# Shaping a nanobody against ribosomal protein uL18

Our target was the bacterial large ribosomal subunit protein uL18.

Target sequence: MNDKKQSRLRRARKARSSMRRKGVSRLCVFRTPRHIYAQIIQPTEAGDRVVASASTLDESLRGQGATGNAQAAERVGTLLAERGKQAGVTQVAFDRSGFKYHGRVKALADAARAGGLEF

Starting nanobody, numbered sequentially along the chain: EVQLQASGGGLVQAGGSLRLSCAASGSILMQPIFAWYRQSPGKERELVAKSDGYGSKYADSVKGRFTISNDAAKNTVDLQMNSLKPEDTAVYYCNARTVIRRGGDYYEVDVWGQGTQVTVSS

Folding the sequences together gives this model.
């Protein structure tokens, strides 16, 4: 438990620092046992700006079953892609916040790609 | 930890306007999802307005009079209250749902601000 948490946190800090220095927009993913959250963040000189977001807490996704599974993560990814494109962002760097690329995180990423985000 | 600071309440005559503001501070990993609730004496706390940044939901009793707006860069949410009525008298609370890091773990939190009194006189 603690070793896995510490490894995840170390991975997240390293990835975030690299992406910020490069000045690219980021697709950031966070998950908890019950929910998954995703945001597209664009770095600016005044700081990071959230240009799109989606989560299992969104009204458009509520009432569609459980929120802690891959199916829900797919819905979040699809919605995020729609919102990112509406905000004029299609190219992003994927920031999995130190989570491993599988399960709900993979499901979200695959759906976001299918929806037109490039990463 | 995440903290919410609400402000903007007060006494106003019927037909008047007030703007409530709520600022989130602390170690926030994602932009909060904000809502405003209110509670009148002897009643349960009720949703007034909710915003996820893409849509807004309002209680029927305030539609057309109240407007919720977010400022993602400042992590603030405002509630513009127009055409106020005596029945709008209540303590107004802001609420935020977000993710924090504590003790090396991620937690979803549901945080409430201190209430701010709105009193509408006839």
């Amino acid at each position: 438990m603690n070793d896995k948490k510490q490894s995840r946190l170390r991975r997240a800090r390293k990835a975030r620092s690299s992406m910020r220095r490069k000045g690219v927009s980021r697709l950031c993913v966070f998950r908890t046992p019950r929910h998954i959250y995703a945001q597209i963040i664009q770095p600016t000189e005044a700081g990071d700006r959230v240009v799109a977001s989606a989560s299992t807490l969104d009204e458009s996704l509520r009432g569609q079953g459980a929120t802690g599974n891959a199916q829900a993560a797919e819905r979040v990814g699809t919605l995020l892609a729609e919102r990112g494109k509406q905000a004029g962002v299609t190219q992003v760097a994927f920031d999995r916040s130190g989570f491993k690329y599988h399960g709900r995180v993979k499901a979200l990423a695959d759906a976001a790609r299918a929806g037109g985000l490039e990463f | 930890e995440v903290q919410l600071q609400a402000s903007g309440g007060g006494l106003v005559q019927a037909g008047g306007s007030l703007r409530l503001s709520c600022a989130a501070s602390g170690s926030i990993l994602m932009q909060p999802i904000f809502a405003w609730y209110r509670q009148s004496p002897g009643k349960e706390r009720e949703l007034v307005a909710k915003s996820d940044g893409y849509g807004s939901k309002y209680a029927d009793s305030v539609k057309g009079r109240f407007t919720i707006s977010n400022d993602a860069a400042k992590n603030t949410v405002d509630l513009q209250m127009n055409s106020l009525k005596p029945e709008d008298t209540a303590v107004y609370y802001c609420n935020a749902r977000t993710v924090i890091r504590r003790g090396g773990d991620y937690y979803e939190v549901d945080v409430w601000g201190q209430g701010t009194q709105v009193t509408v006189s006839s």

None of these binders was made or tested, so every structure and outcome here is a prediction.

## The three CDR loops

We began in CDR1 with L29M. The starting nanobody had no reliable pose, so its leucine had no contacts to point to. The calculation was indifferent, and the start remained our baseline. The methionine lay against target F30, but one greasy contact was apparently too little to matter.

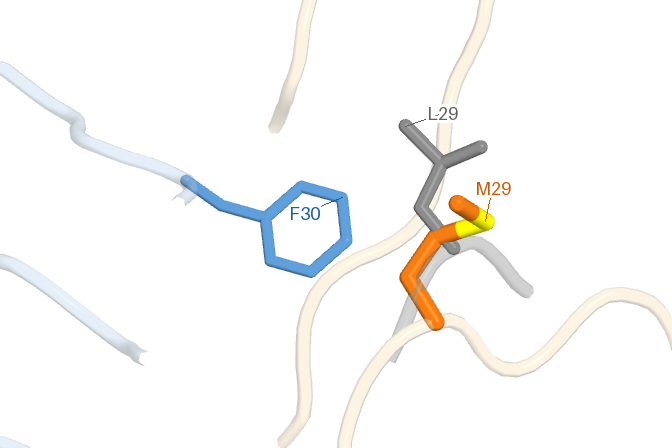
L29M beside target F30, with the old side chain in gray, the new one in orange and the target in blue. Here and below, any dashes link polar atoms that lie close in one sampled model; only those that persist from model to model count as bonds in the text.

Next came Y54F/R101Y/D105E, one mutation in CDR2 and two in CDR3, again with no established contacts. This variant was disfavored. It also lacked a dependable pose, leaving no structural explanation.

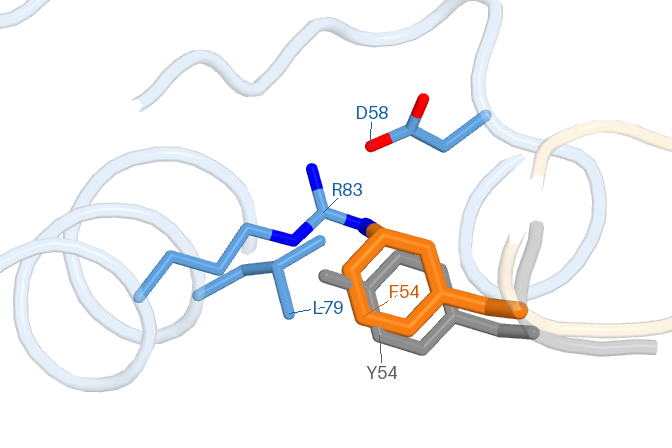
Y54F with target D58, L79 and R83.

What about R101Y alone, exchanging that CDR3 charge for a ring? The calculation rated it level with the baseline, which stayed. The tyrosine only grazed target R16. The previous setback therefore probably involved the other mutations, or the combination.

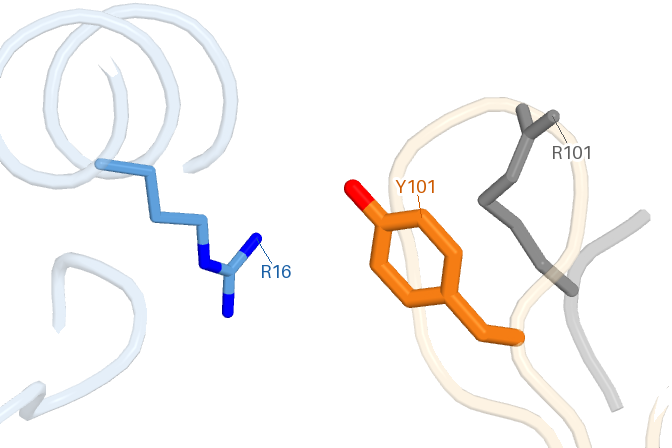
R101Y with target R16.

V99L/D105E lengthened two CDR3 side chains, neither with a known partner. The calculation favored the pair, and it became the baseline. Now there was a defined pose, with binder L99 against target F30 and Y37, while binder E105 made no lasting contact. Leucine's extra reach plausibly suited those aromatic rings, although V99L was never tried alone.

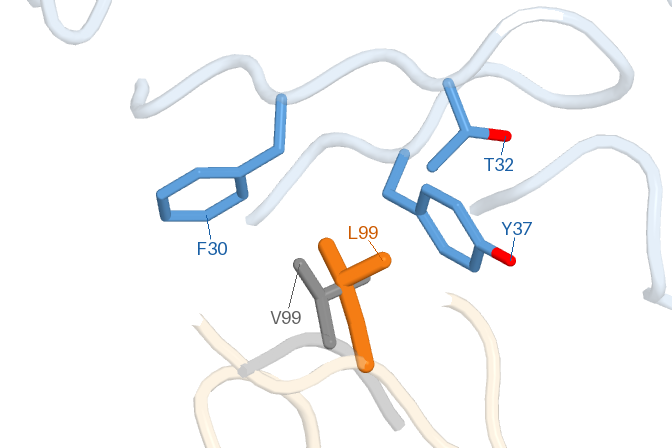
V99L with target F30, T32 and Y37.

## Around the binder's tyrosines

In this baseline, Y106 of CDR3 rested on target F30 and F99, and Y106M replaced its ring with a flexible chain. That was disfavored by the calculation. The nanobody could no longer be placed reliably, perhaps because methionine fitted the two phenylalanines less well.

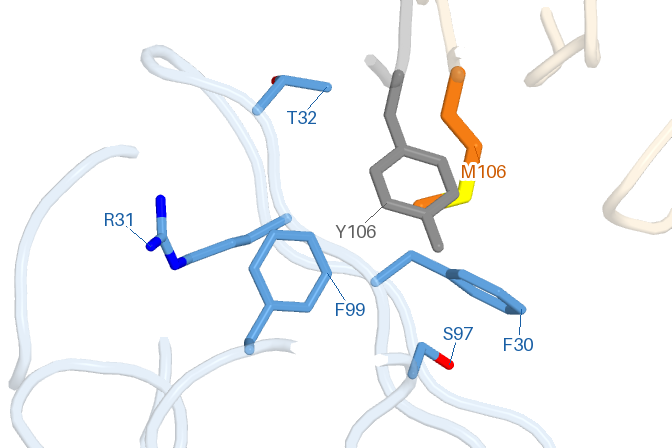
Y106M with target F30, R31, T32, S97 and F99.

M30I/Y54R/Y106D changed all three loops. Binder M30 had touched target F30, Y37 and Q39. Binder Y54 had hydrogen-bonded to the backbone of target S53 and leaned on R83, while Y106 had met the phenylalanine pair. The calculation strongly disfavored this variant, and no clear pose emerged. A positive charge near an arginine and an acid on a hydrophobic patch were both suspects, but we could not separate the three mutations.

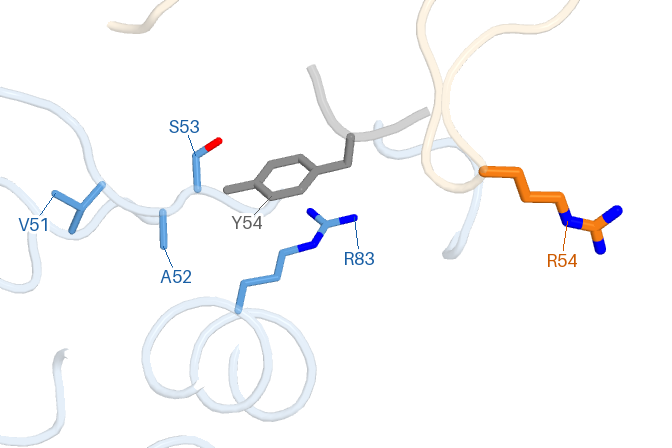
Y54R with target V51, A52, S53 and R83.

Y54V/E108Q shrank that same CDR2 tyrosine and neutralized E108 in CDR3, which had hydrogen-bonded to target T32 and Y37 and packed against both, along with H35. This too was heavily disfavored. The placement became uncertain, possibly because valine lacked tyrosine's reach, glutamine lacked the charge, or both.

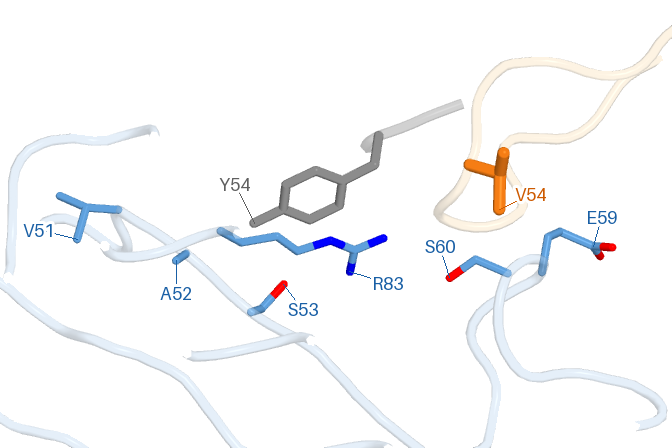
Y54V with target V51, A52, S53, E59, S60 and R83.

Y54L changed only the tyrosine lying by target S53 and R83. The calculation disfavored it, and again offered no trustworthy pose. Hydrophobic bulk alone seemed a poor substitute for a flat ring with a hydroxyl.

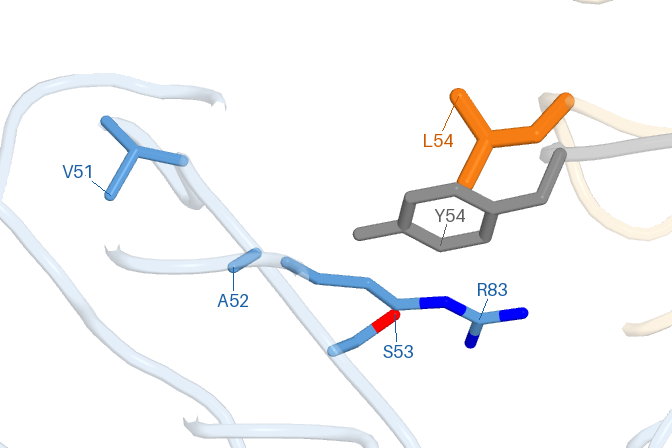
Y54L with target V51, A52, S53 and R83.

## The hydrogen bonds of CDR3 and CDR2

Now consider E108D, which took one methylene out of the acid facing target T32, H35 and Y37. It was strongly favored and gave us a new baseline. Aspartate kept the hydrogen bonds to T32 and Y37 and the packing on T32 and H35, though it no longer packed against Y37. Elsewhere, binder M30 gained contact with target A38. The shorter acid may have let the nanobody seat better while preserving its polar contacts.

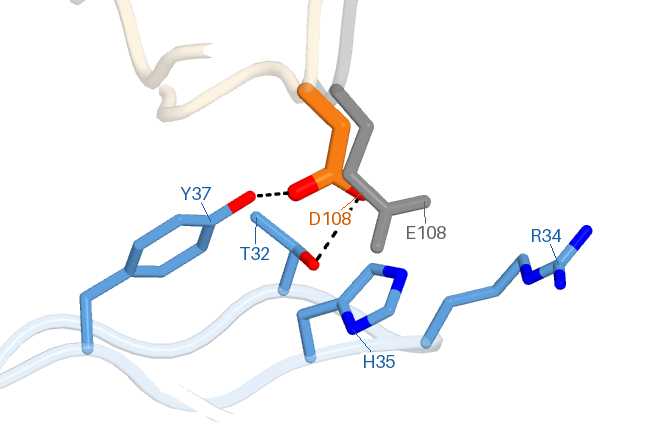
E108D with target T32, R34, H35 and Y37.

D108Y then put a large ring in place of that hydrogen-bonding aspartate. The calculation disfavored it by a wide margin. No convincing pose remained, and the likely reading was that this polar site suited a compact acid far better than a bulky neutral group.

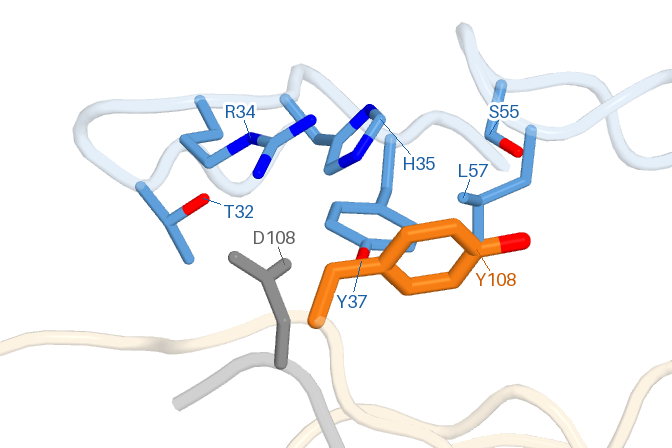
D108Y with target T32, R34, H35, Y37, S55 and L57.

Y54D made the opposite exchange in CDR2, where the tyrosine still met target S53 and R83. It was sharply disfavored, and the pose was lost. You might have expected an acid to pair with the arginine, but aspartate was probably too short to replace the ring's packing and its bond to the backbone.

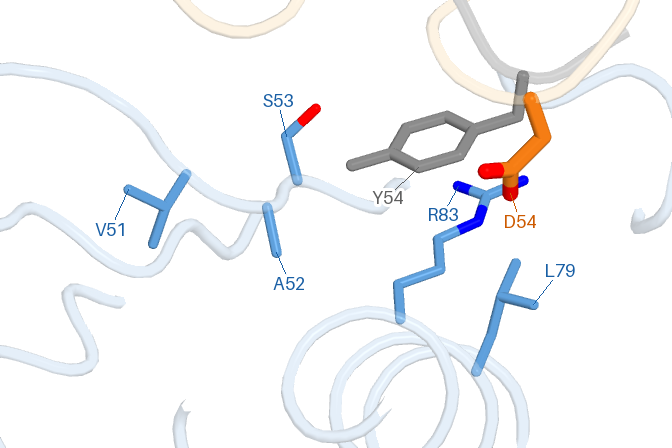
Y54D with target V51, A52, S53, L79 and R83.

## CDR1 and the target's strands

Binder Q31 touched target V50, and Q31P put a proline there. The calculation favored this variant, so it became the baseline. Proline retained the V50 contact and added target S53. Its ring may have fitted the strand surface while also stiffening the loop.

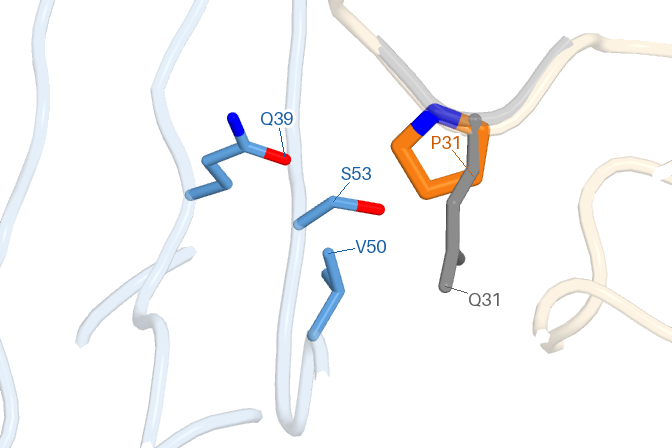
Q31P with target Q39, V50 and S53.

M30F/I33V/E105D followed. In CDR1, M30 had lain against target F30, Y37, A38 and Q39, and I33 against target L57; E105 in CDR3 had no regular partner. Favored by the calculation, all three mutations entered the baseline. The binder's new F30 gave up target F30 but kept the other contacts and extended to S53, A54 and S55. Binder V33 still met L57, D105 remained free, and binder L29 lost its packing on target F30. A broad ring spanning the strands was a plausible reason for the gain, though no variant isolated it.

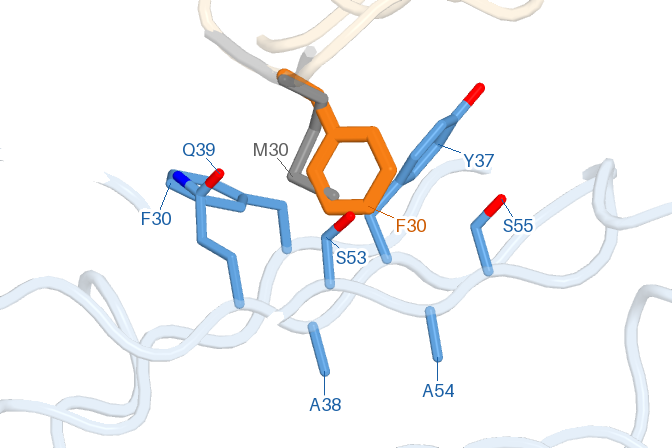
Binder M30F with target F30, Y37, A38, Q39, S53, A54 and S55.

## Around the binder's aspartates

D52E/Y106N altered CDR2 and CDR3 together. Binder D52 had sat against the like-charged target D58 and hydrogen-bonded to the backbone of E59, while binder Y106 had covered target F30 and F99. The calculation showed no real preference, and the baseline stood.

Binder E52 remained near target D58 and now touched S60, and binder N106 kept only target F30. The backbone of binder G53 gained hydrogen bonds to target D58, S60 and R83, and binder K50 was no longer close to the positive target R62, but binder Y54 lost its contacts. Gains and losses seemed to cancel.

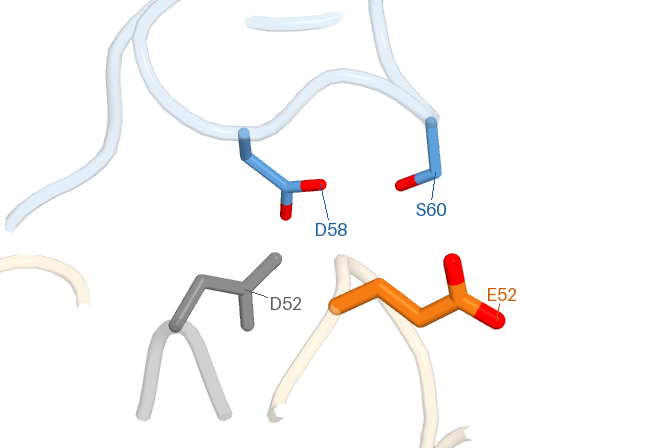
D52E with target D58 and S60.

D108S put a small hydroxyl in place of the CDR3 acid that engaged target T32, H35 and Y37. This mutation was disfavored. Serine still hydrogen-bonded to T32 and Y37 but no longer packed against T32 and H35, suggesting that aspartate's fit or charge mattered beyond those bonds.

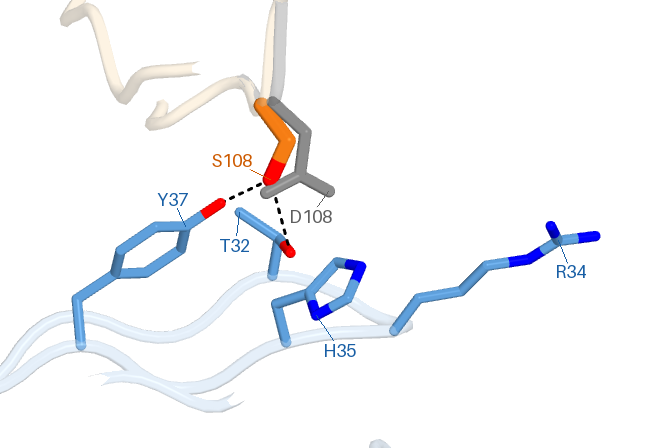
D108S with target T32, R34, H35 and Y37.

## The whole interface

The best design overall carried M30F/Q31P/I33V/V99L/E108D, with position 105 back at its original aspartate. The calculation strongly favored it over the start and placed it with confidence.

Final sequence: EVQLQASGGGLVQAGGSLRLSCAASGSILFPPVFAWYRQSPGKERELVAKSDGYGSKYADSVKGRFTISNDAAKNTVDLQMNSLKPEDTAVYYCNARTLIRRGGDYYDVDVWGQGTQVTVSS

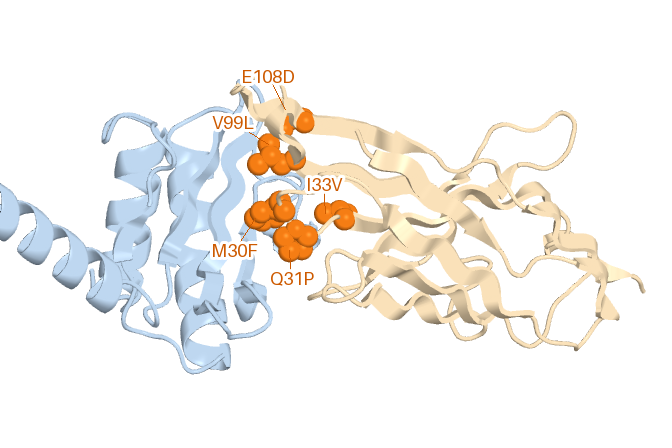
The final complex, with the target in pale blue, the binder in pale orange and side chains that differ from the start as orange spheres.

So what did this target want from a binder? The predictions favored hydrophobic cover for its strands and neighboring loops: binder F30 across target Y37 to Q39 and S53 to S55, P31 on target V50 and S53, V33 on target L57, and L99 on target F30 and Y37. Of these, only the proline was introduced on its own.

They also favored a short acid at binder position 108, bonded to target T32 and Y37, and tyrosine at 54, between target S53 and R83. Nearby, binder K50 formed a salt bridge with target E59, though it was never varied. Tyrosine at 106 suited the target's phenylalanine pair, although asparagine was tolerated alongside D52E.

As for what to avoid, the predictions went against lengthening the aspartate at 108 or trading it for serine or tyrosine, against leucine or aspartate at 54, and against methionine at 106.